A minibinder for a DUF2690 domain-containing protein

How does a small helical protein grip a surface where exposed aromatic rings lie among charged side chains? Nonpolar groups gain from being covered, whereas charged groups give up their water only at a cost. That was the problem posed by this site, built mostly from strands and loops, on a DUF2690 domain-containing protein from Streptomyces.

The target sequence, possibly a single domain of the protein, was: MMSNRRPGGALAAGLIAAAATSAFSHPAQAAPEAAPKAPAQAPVTCYATSCHGLDPIETHCVDDAVTIDDATLDGRIVRLRYSAECRAAWAQLWFGKPDDRAYVRTEEDGHLVAVTSVTVRPWDGNSVYTPMVNDKDLKAKACLELPPDSDTACTIFY

The starting binder, 69 residues long, was: FVEGLSKFEKAFYYYVQDDAKDLKKIAKRTGSKEIKEEVKFLEKVLKDEDVFKEYYKQEMEKNKENLKI

Backbone model:
């Protein structure tokens, strides 16, 4: 039977006067009202048309991504993901089985502009995602498609 | 209890259901005791809401970084 003993022996009584390191050796030039320390976020590396075909993780577009809508079919769920900083969209499919497909499709005035897709492979984890498409001044939707009959479910356009 | 699940929870429920069916076929074909025990656990997940909710929570925690994508 394992017991969690209190750490014994070493005393933590050595509070070091290192708190004096609060001495301000740097001028107040560092704006004390700087925005709250957010997690380290690199700037995005693409915008609109230049995002097409790129990975939302590598471009940092994922950092401000939101889910616009989702669609479900037979235990799968596809999410329409959108980055306002990149003005780009992609699809993420959860719980796919091998050969299931997800895609994101953009339209302008009802006409197809672009599609990117991904097909689930046997070694994929619980989700897959597509490359991005430009969604600046376009309408994007995410879809999932199941073999063999190509049963499809799609999100709204955004 | 399935009807009261969120969209994501329902998707996970049916994903688990399909996984259990596939593993059950594999267990019969191979005779693997380990796979048979996994099937028994998954069948419990599908029948008991409290077990399901705890399993869902654990799996979503394992996948929390992917939820950001």
């Amino acid at each position: 039977m394992m017991s969690n003993r209190r750490p014994g022996g070493a005393l933590a009584a050595g509070l070091i006067a290192a708190a004096a390191t609060s001495a301000f050796s740097h001028p107040a030039q560092a704006a004390p009202e700087a925005a709250p320390k957010a997690p380290a976020q690199a700037p995005v590396t693409c915008y609109a048309t230049s995002c097409h075909g790129l990975d939302p993780i590598e471009t940092h577009c994922v950092d401000d991504a939101v889910t616009i809508d989702d669609a479900t079919l037979d235990g799968r769920i596809v999410r329409l993901r959108y980055s306002a900083e990149c003005r780009a969209a992609w699809a993420q499919l959860w719980f796919g089985k091998p050969d299931d497909r997800a895609y994101v499709r953009t339209e302008e005035d009802g006409h197809l502009v672009a599609v990117t897709s991904v097909t689930v492979r046997p070694w994929d984890g619980n989700s897959v995602y597509t490359p991005m498409v430009n969604d600046k001044d376009l309408k994007a939707k995410a879809c999932l498609e199941l073999p063999p009959d190509s049963d499809t479910a799609c999100t709204i356009f955004y | 209890f399935v009807e009261g699940l969120s969209k994501f929870e329902k998707a996970f429920y049916y994903y688990v259901q399909d996984d259990a069916k596939d593993l059950k076929k594999i267990a019969k074909r191979t005779g693997s005791k380990e796979i048979k025990e996994e099937v028994k656990f998954l069948e419990k997940v599908l029948k008991d809401e409290d077990v399901f909710k705890e399993y869902y929570k654990q799996e979503m925690e394992k996948n929390k970084e992917n939820l950001k994508i």

Every structure and outcome here was computed, by predicting the complex and scoring its interface, and none was measured.

At the outset, the binder's first helix lay across the target's Ile77, Trp94 and Phe95, with salt bridges to Asp70 and Lys97 on either side. Its third helix and tail ran past Trp94 toward Arg81 and Tyr129. Each design made replacements in the best binder so far, the working design, and was compared with it.

We begin with p.Phe8Leu, in the first helix, where the phenyl ring rested against the target's Ile77, Trp94 and Phe95. This design was far inferior by the score. No reliable binding mode emerged, which suggested that leucine, though hydrophobic, was too small or the wrong shape to stand in for the ring.

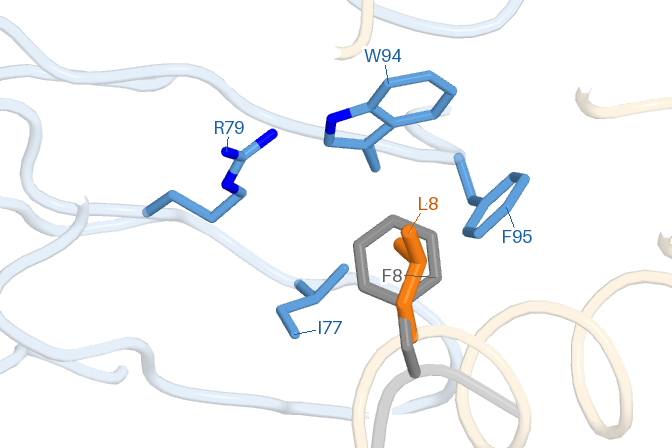
The p.Phe8Leu site with target Ile77, Arg79, Trp94 and Phe95; close-ups show the old side chain in gray, the new in orange and target residues in blue. Here and below, any dashes link polar atoms that lie close in one sampled model; the discussion ignores those that don't recur across predictions.

In the third helix, p.Leu67Arg changed a residue that leaned on the target's Trp94 and hydrogen bonded through its backbone to Arg79. The replacement was expected to reduce affinity. The complex could not be modelled with confidence, and a positive charge so near Arg79 may have been repelled.

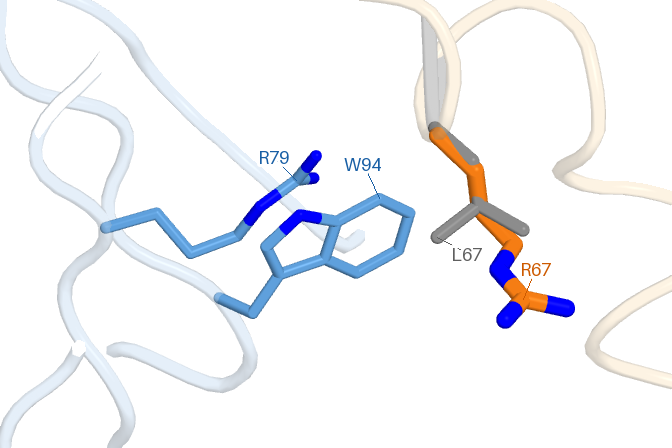
The p.Leu67Arg variant laid onto the earlier pose, with target Arg79 and Trp94.

With p.Phe8Lys, the ring touching the target's Ile77, Trp94 and Phe95 gave way to a flexible, charged chain. A large reduction in affinity was predicted. Again the placement was uncertain, plausibly because lysine offered no flat face and its charge suited the nonpolar patch poorly.

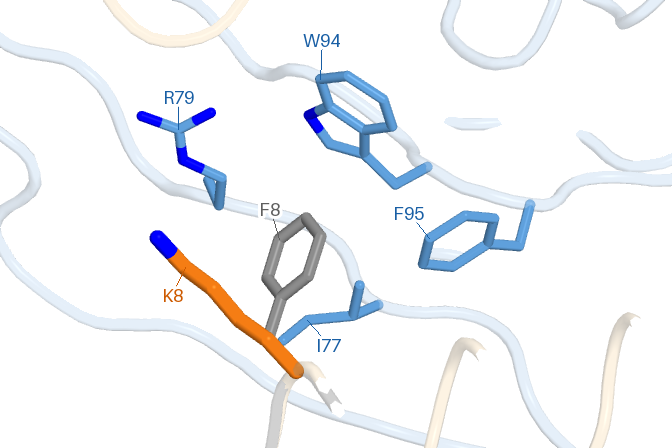
The p.Phe8Lys variant laid onto the earlier pose, with target Ile77, Arg79, Trp94 and Phe95.

The pair p.Phe12Leu/p.Leu67Phe altered a ring lying on the target's Phe95 and the leucine beside Trp94 and Arg79. By the score, the design was inferior. Leu12 still touched Phe95, while Phe67 kept the old contacts and added packing against Arg79. The binder shifted, its Lys7 settling against Asp70 and its Met60 leaving Phe95. Thinner cover over Phe95 might explain the loss, but the replacements could not be judged separately.

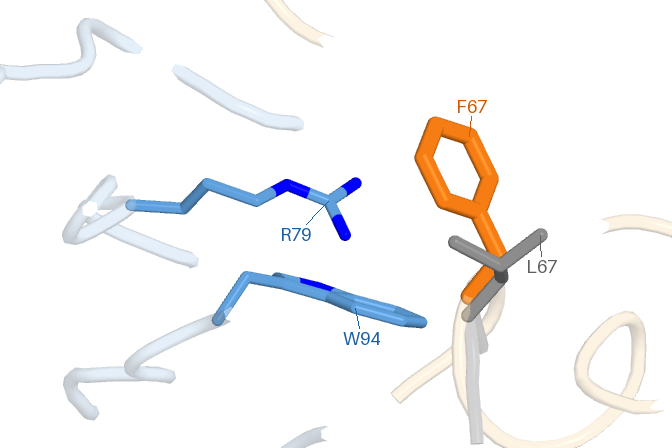
The p.Leu67Phe site with target Arg79 and Trp94, the old binder laid onto the new pose.

Another pair, p.Val2Leu/p.Phe8Ile, combined a loop residue lacking any steady target contact with the ring on the target's Ile77, Trp94 and Phe95. It proved far inferior by the score and yielded no trustworthy complex. Given the earlier results at position 8, losing the ring was the likelier cause, though Leu2 was never tested alone.

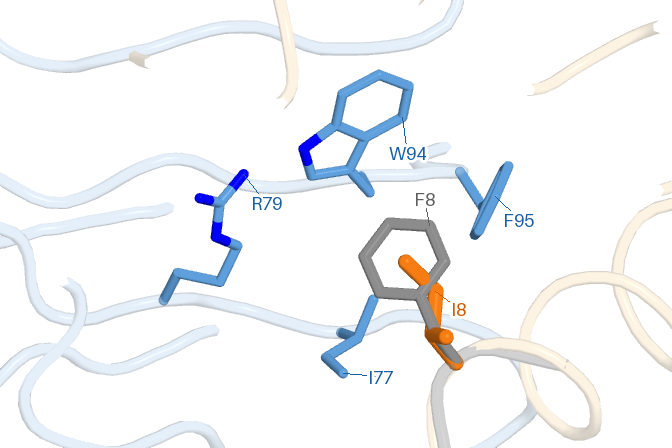
The p.Phe8Ile variant laid onto the earlier pose, with target Ile77, Arg79, Trp94 and Phe95.

The replacement p.Ala11Gly removed a first-helix methyl group that pressed on the target's Ile77 and Phe95. It was expected to enhance affinity, and this became the working design. Gly11 only grazed Gly75 and Phe95, but the binder moved, bringing its Lys7 against Ile77 and its Tyr15 against Asn126. Glycine usually destabilizes a helix, yet here the freed space may have let its neighbours sit better.

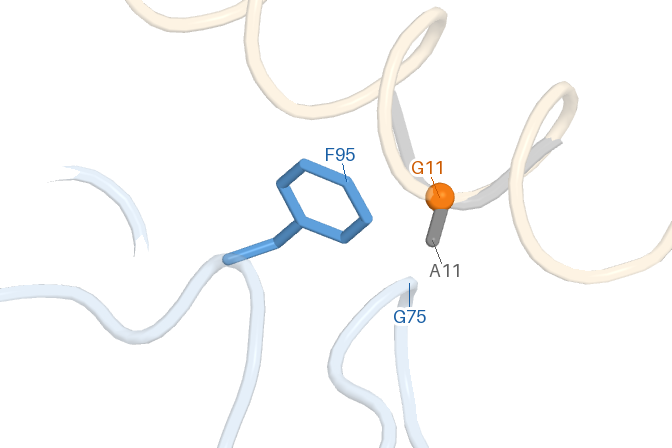
The p.Ala11Gly site with target Gly75 and Phe95, the old binder laid onto the new pose.

A charge reversal, p.Glu61Arg, fell on a third-helix residue with no lasting hold on the target. The score was essentially unchanged, so the working design stood. Despite a shift in pose, arginine found no steady partner either, and the charge there seemed to matter little.

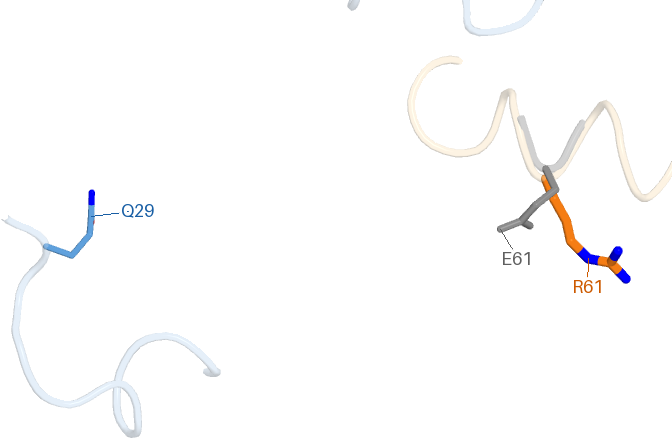
The p.Glu61Arg site, with target Gln29.

In p.Glu38Asp/p.Leu67Tyr, the glutamate belonged to the second helix and made no steady target contact, while the leucine met the target's Trp94 and Arg79. The design was comparable by the score and was set aside. Asp38 stayed off the interface. Tyr67 retained the old contacts and also packed against Arg79, and the binder's Met60 reached Trp94 as the pose adjusted. A ring apparently fitted at position 67, but in this pairing it brought no net gain.

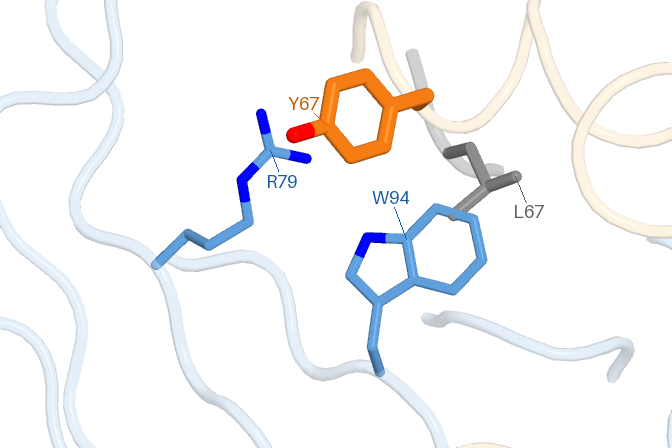
The p.Leu67Tyr site, with target Arg79 and Trp94.

Then came p.Phe8Trp, at the ring that by now touched the target's Arg79 as well as Ile77, Trp94 and Phe95. The design was superior by the score and was carried forward. Tryptophan met the same partners in a shifted pose. Its broader indole probably covered them more fully, and an electron-rich ring can also interact favorably with arginine. That reading fitted the losses with leucine, isoleucine and lysine, none of which has an aromatic face.

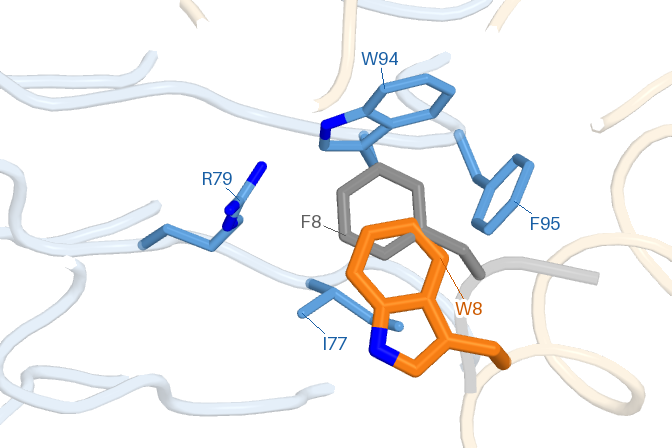
The p.Phe8Trp site, with target Ile77, Arg79, Trp94 and Phe95.

At the binder's C terminus, p.Ile69Gln changed a side chain nestled against the target's Ile57 and Tyr129, with its backbone hydrogen bonded to Arg81. Affinity was expected to be greatly reduced. No dependable arrangement was found. A polar amide presumably could not replace the hydrophobic packing that held the tail in place.

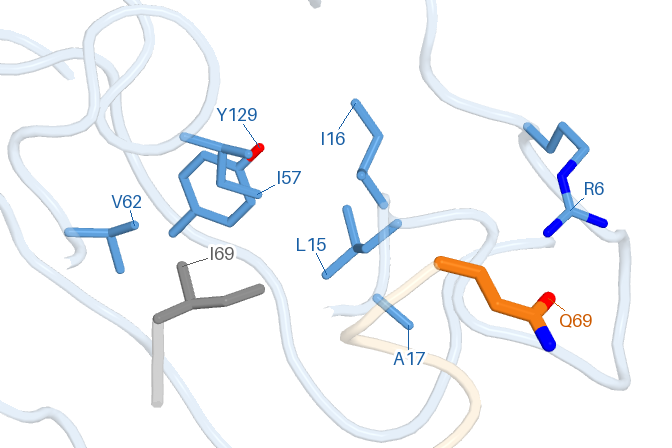
The p.Ile69Gln variant laid onto the earlier pose, with target residues including Ile57, Val62 and Tyr129.

Back in the third helix, p.Asn63Thr altered a residue resting on the target's Trp94. The score hardly moved, and asparagine was retained. Threonine instead touched Asn126 and hydrogen bonded to it, while a shift brought the binder's Met60 onto Phe95. The contacts gained and lost appeared to balance.

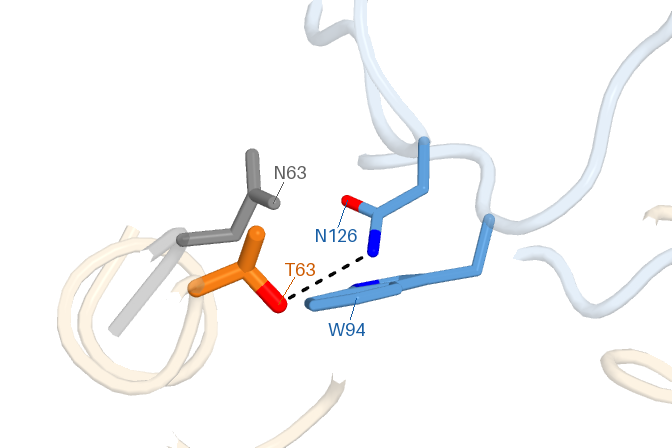
The p.Asn63Thr site, with target Trp94 and Asn126.

The design p.Phe12Trp/p.Lys64Trp enlarged the ring on the target's Phe95 and replaced a third-helix lysine that had no steady partner on the target. It was markedly inferior by the score. Trp12 still reached Phe95 and Trp64 made no consistent contact, but the binder adopted a different pose. The added bulk may have disrupted the fit, though neither tryptophan could be singled out.

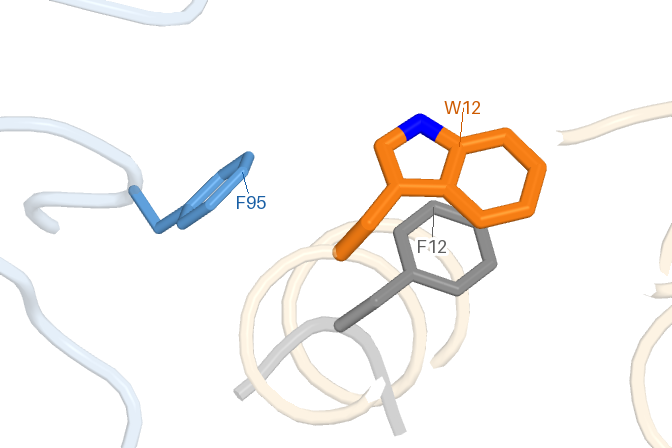
The p.Phe12Trp site, with target Phe95.

Farther along the first helix, p.Tyr14Leu/p.Asp18Glu changed a tyrosine without steady target contacts and an aspartate lying against the target's Lys97. The pair was expected to enhance affinity, and both replacements entered the working design. Leu14 brushed Asp74 and Gly75, while Glu18 stayed against Lys97 and formed a salt bridge with Arg76. In the adjusted pose, the binder's Tyr15 gained packing and a backbone hydrogen bond with Lys97, and its Lys7 left Ile77. Glutamate's longer reach was an appealing explanation, but the credit belonged to the pair.

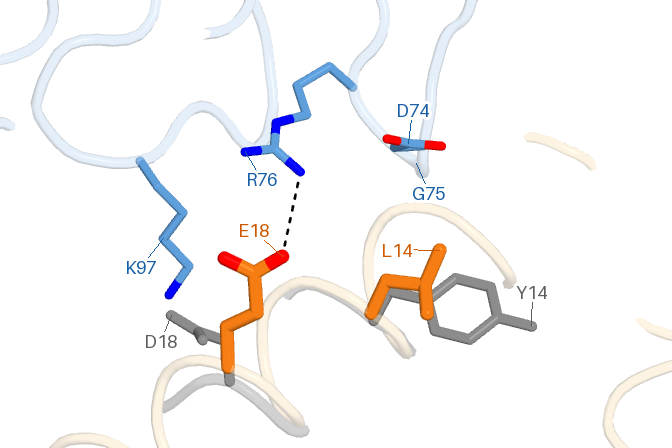
The p.Tyr14Leu/p.Asp18Glu sites, with target Asp74, Gly75, Arg76 and Lys97.

With p.Glu65Gly, a third-helix residue that did not regularly touch the target lost its side chain. Little change in affinity was predicted, and the replacement was not kept. The pose moved, but glycine likewise made no steady contact, suggesting that the interface did not depend on this side chain.

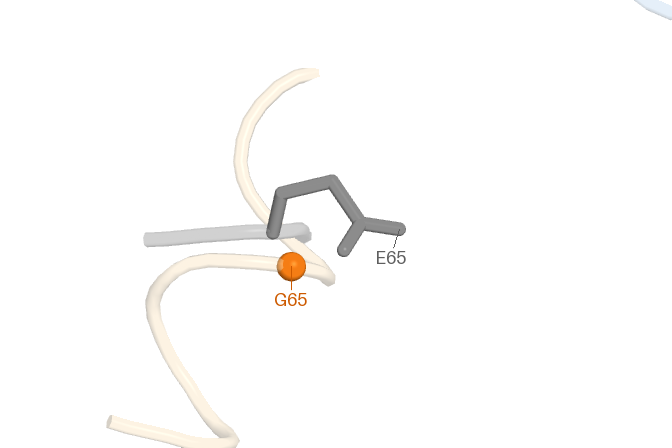
The p.Glu65Gly site, the old binder laid onto the new pose, with no target residue near enough to draw.

The replacement p.Phe41Tyr added a hydroxyl to a second-helix ring that had no stable contact with the target. This design was far inferior by the score. Tyr41 also stayed off the interface, yet the pose shifted and the binder's Glu18 lost its salt bridge to the target's Arg76. The hydroxyl may have disturbed the binder's own packing, since direct contacts did not explain the effect.

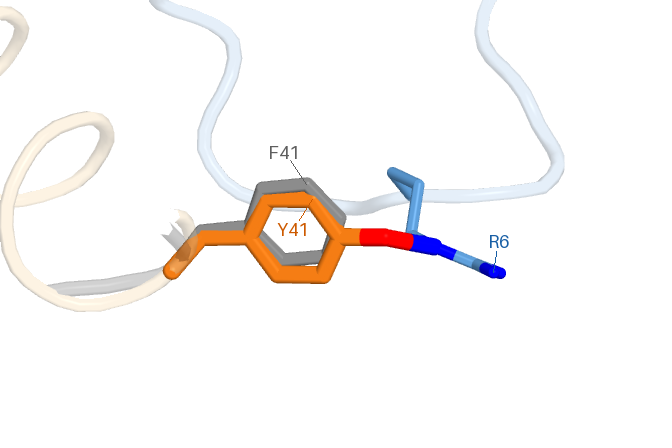
The p.Phe41Tyr site with target Arg6, the old binder laid onto the new pose.

In the first helix, p.Tyr15Lys replaced a residue that packed against the target's Phe95, Lys97 and Asn126, with a hydrogen bond to Asn126 and a backbone one to Lys97. It was expected to reduce affinity. Lysine still touched Phe95 and Asn126 but lost the hydrogen bonds and the packing on Lys97, while the binder's Lys7 returned to Ile77. A flexible chain seemed unable to do the combined work of a ring and a hydroxyl.

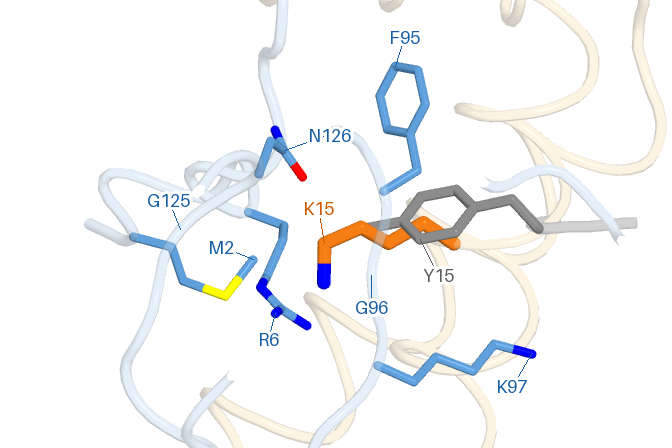
The p.Tyr15Lys site, with target residues including Phe95, Lys97 and Asn126.

The same tyrosine, spanning the target's Phe95, Lys97 and Asn126, was changed in p.Tyr15Val. The result was inferior by the score. Valine reached only Phe95, and as the binder moved, its Glu18 lost both Arg76 and Lys97. Since an uncharged residue also fell short, the missing tyrosine contacts probably explained these losses better than lysine's charge did.

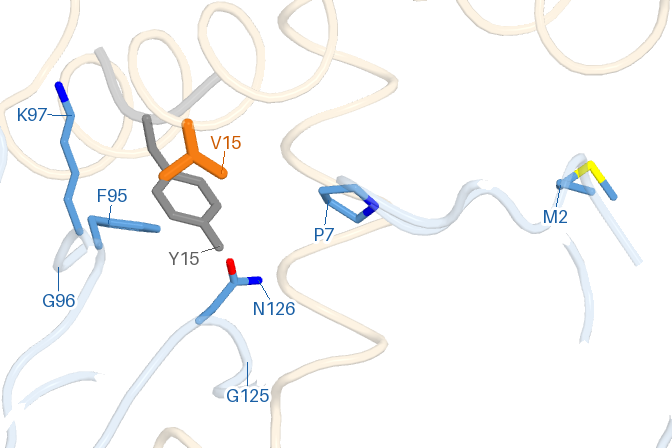
The p.Tyr15Val site, with target residues including Phe95, Lys97 and Asn126.

Next, p.Glu59Gln neutralized a third-helix residue that had no persistent target contact. The design was about equal by the score and was not adopted. Glutamine made only glancing contact with the target's Asn126, apparently too little to matter.

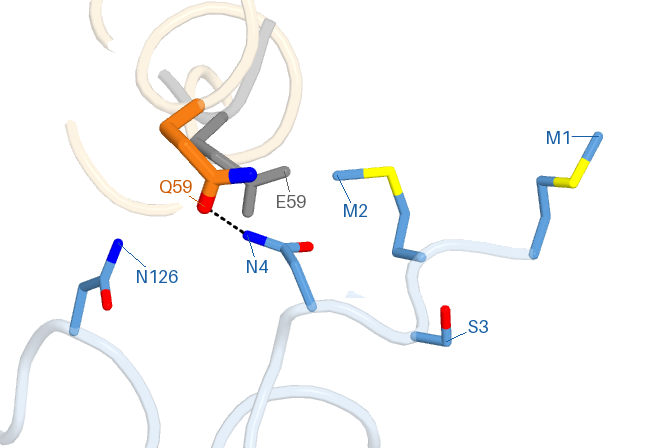
The p.Glu59Gln site, with target Asn126 and the N-terminal residues Met1 to Asn4.

In p.Leu14Arg, a long, positive side chain replaced the leucine that skimmed the target's Asp74 and Gly75. A large reduction in affinity was expected. The binder could not be placed with any certainty. Arginine might have paired with Asp74, but it may instead have been repelled by Arg76 or competed with it for the binder's Glu18.

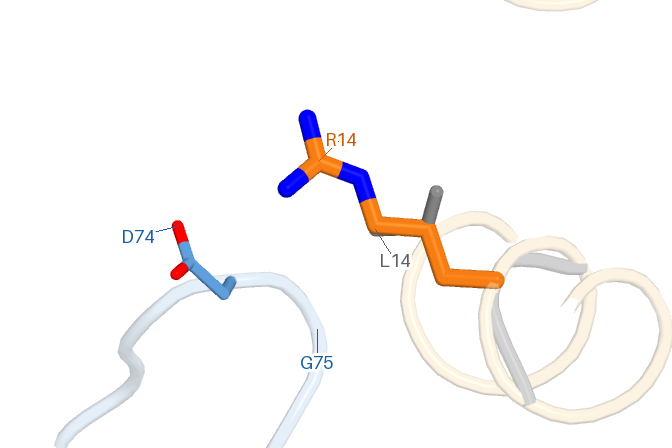
The p.Leu14Arg variant laid onto the earlier pose, with target Asp74 and Gly75.

The best design overall therefore carried p.Phe8Trp/p.Ala11Gly/p.Tyr14Leu/p.Asp18Glu, all in the first helix. It was far superior to the starting binder by the score, and its interface was predicted with confidence.

Its sequence was: FVEGLSKWEKGFYLYVQEDAKDLKKIAKRTGSKEIKEEVKFLEKVLKDEDVFKEYYKQEMEKNKENLKI

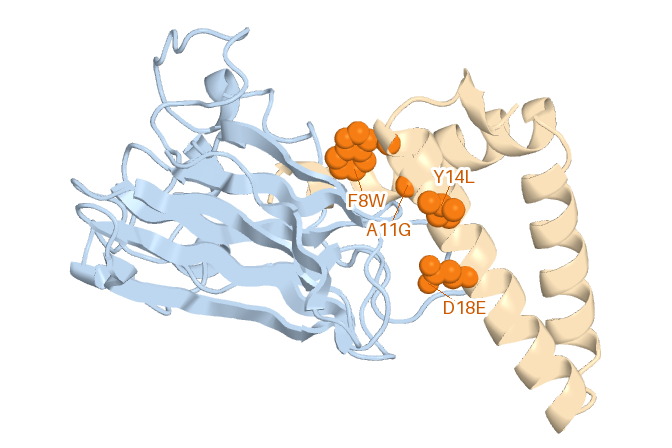
The whole final complex, with the target in pale blue, the binder in pale orange and the side chains that differ from the start as orange spheres.

What, then, did this target want from a binder? The predictions favored a broad aromatic side chain at binder position 8, best of all tryptophan, over the target's Ile77, Arg79, Trp94 and Phe95. Beside it they favored glycine at 11, and tyrosine at 15 to span Phe95, Lys97 and Asn126. Phe12 remained on Phe95, although its alternatives were tested only in pairs. At the edges, the binder's Lys7 paired with the target's Asp70, and glutamate at 18, favored together with leucine at 14, paired with Arg76.

At the other end, the modelled interface relied on backbone hydrogen bonds from binder residues 66 to 69 to the target's Gln92, Arg79, Arg81 and Trp90. The predictions favored an uncharged, largely nonpolar residue at binder position 67 against Trp94, and hydrophobic isoleucine at 69 against Ile57 and Tyr129. The replacements tried at binder positions 59, 61, 63 and 65 made little difference. The changes to avoid, by these predictions, were losing the ring at 8 or 15, arginine at 14 or 67, a polar side chain such as glutamine at 69, and a hydroxyl on Phe41, even though that residue lay off the interface.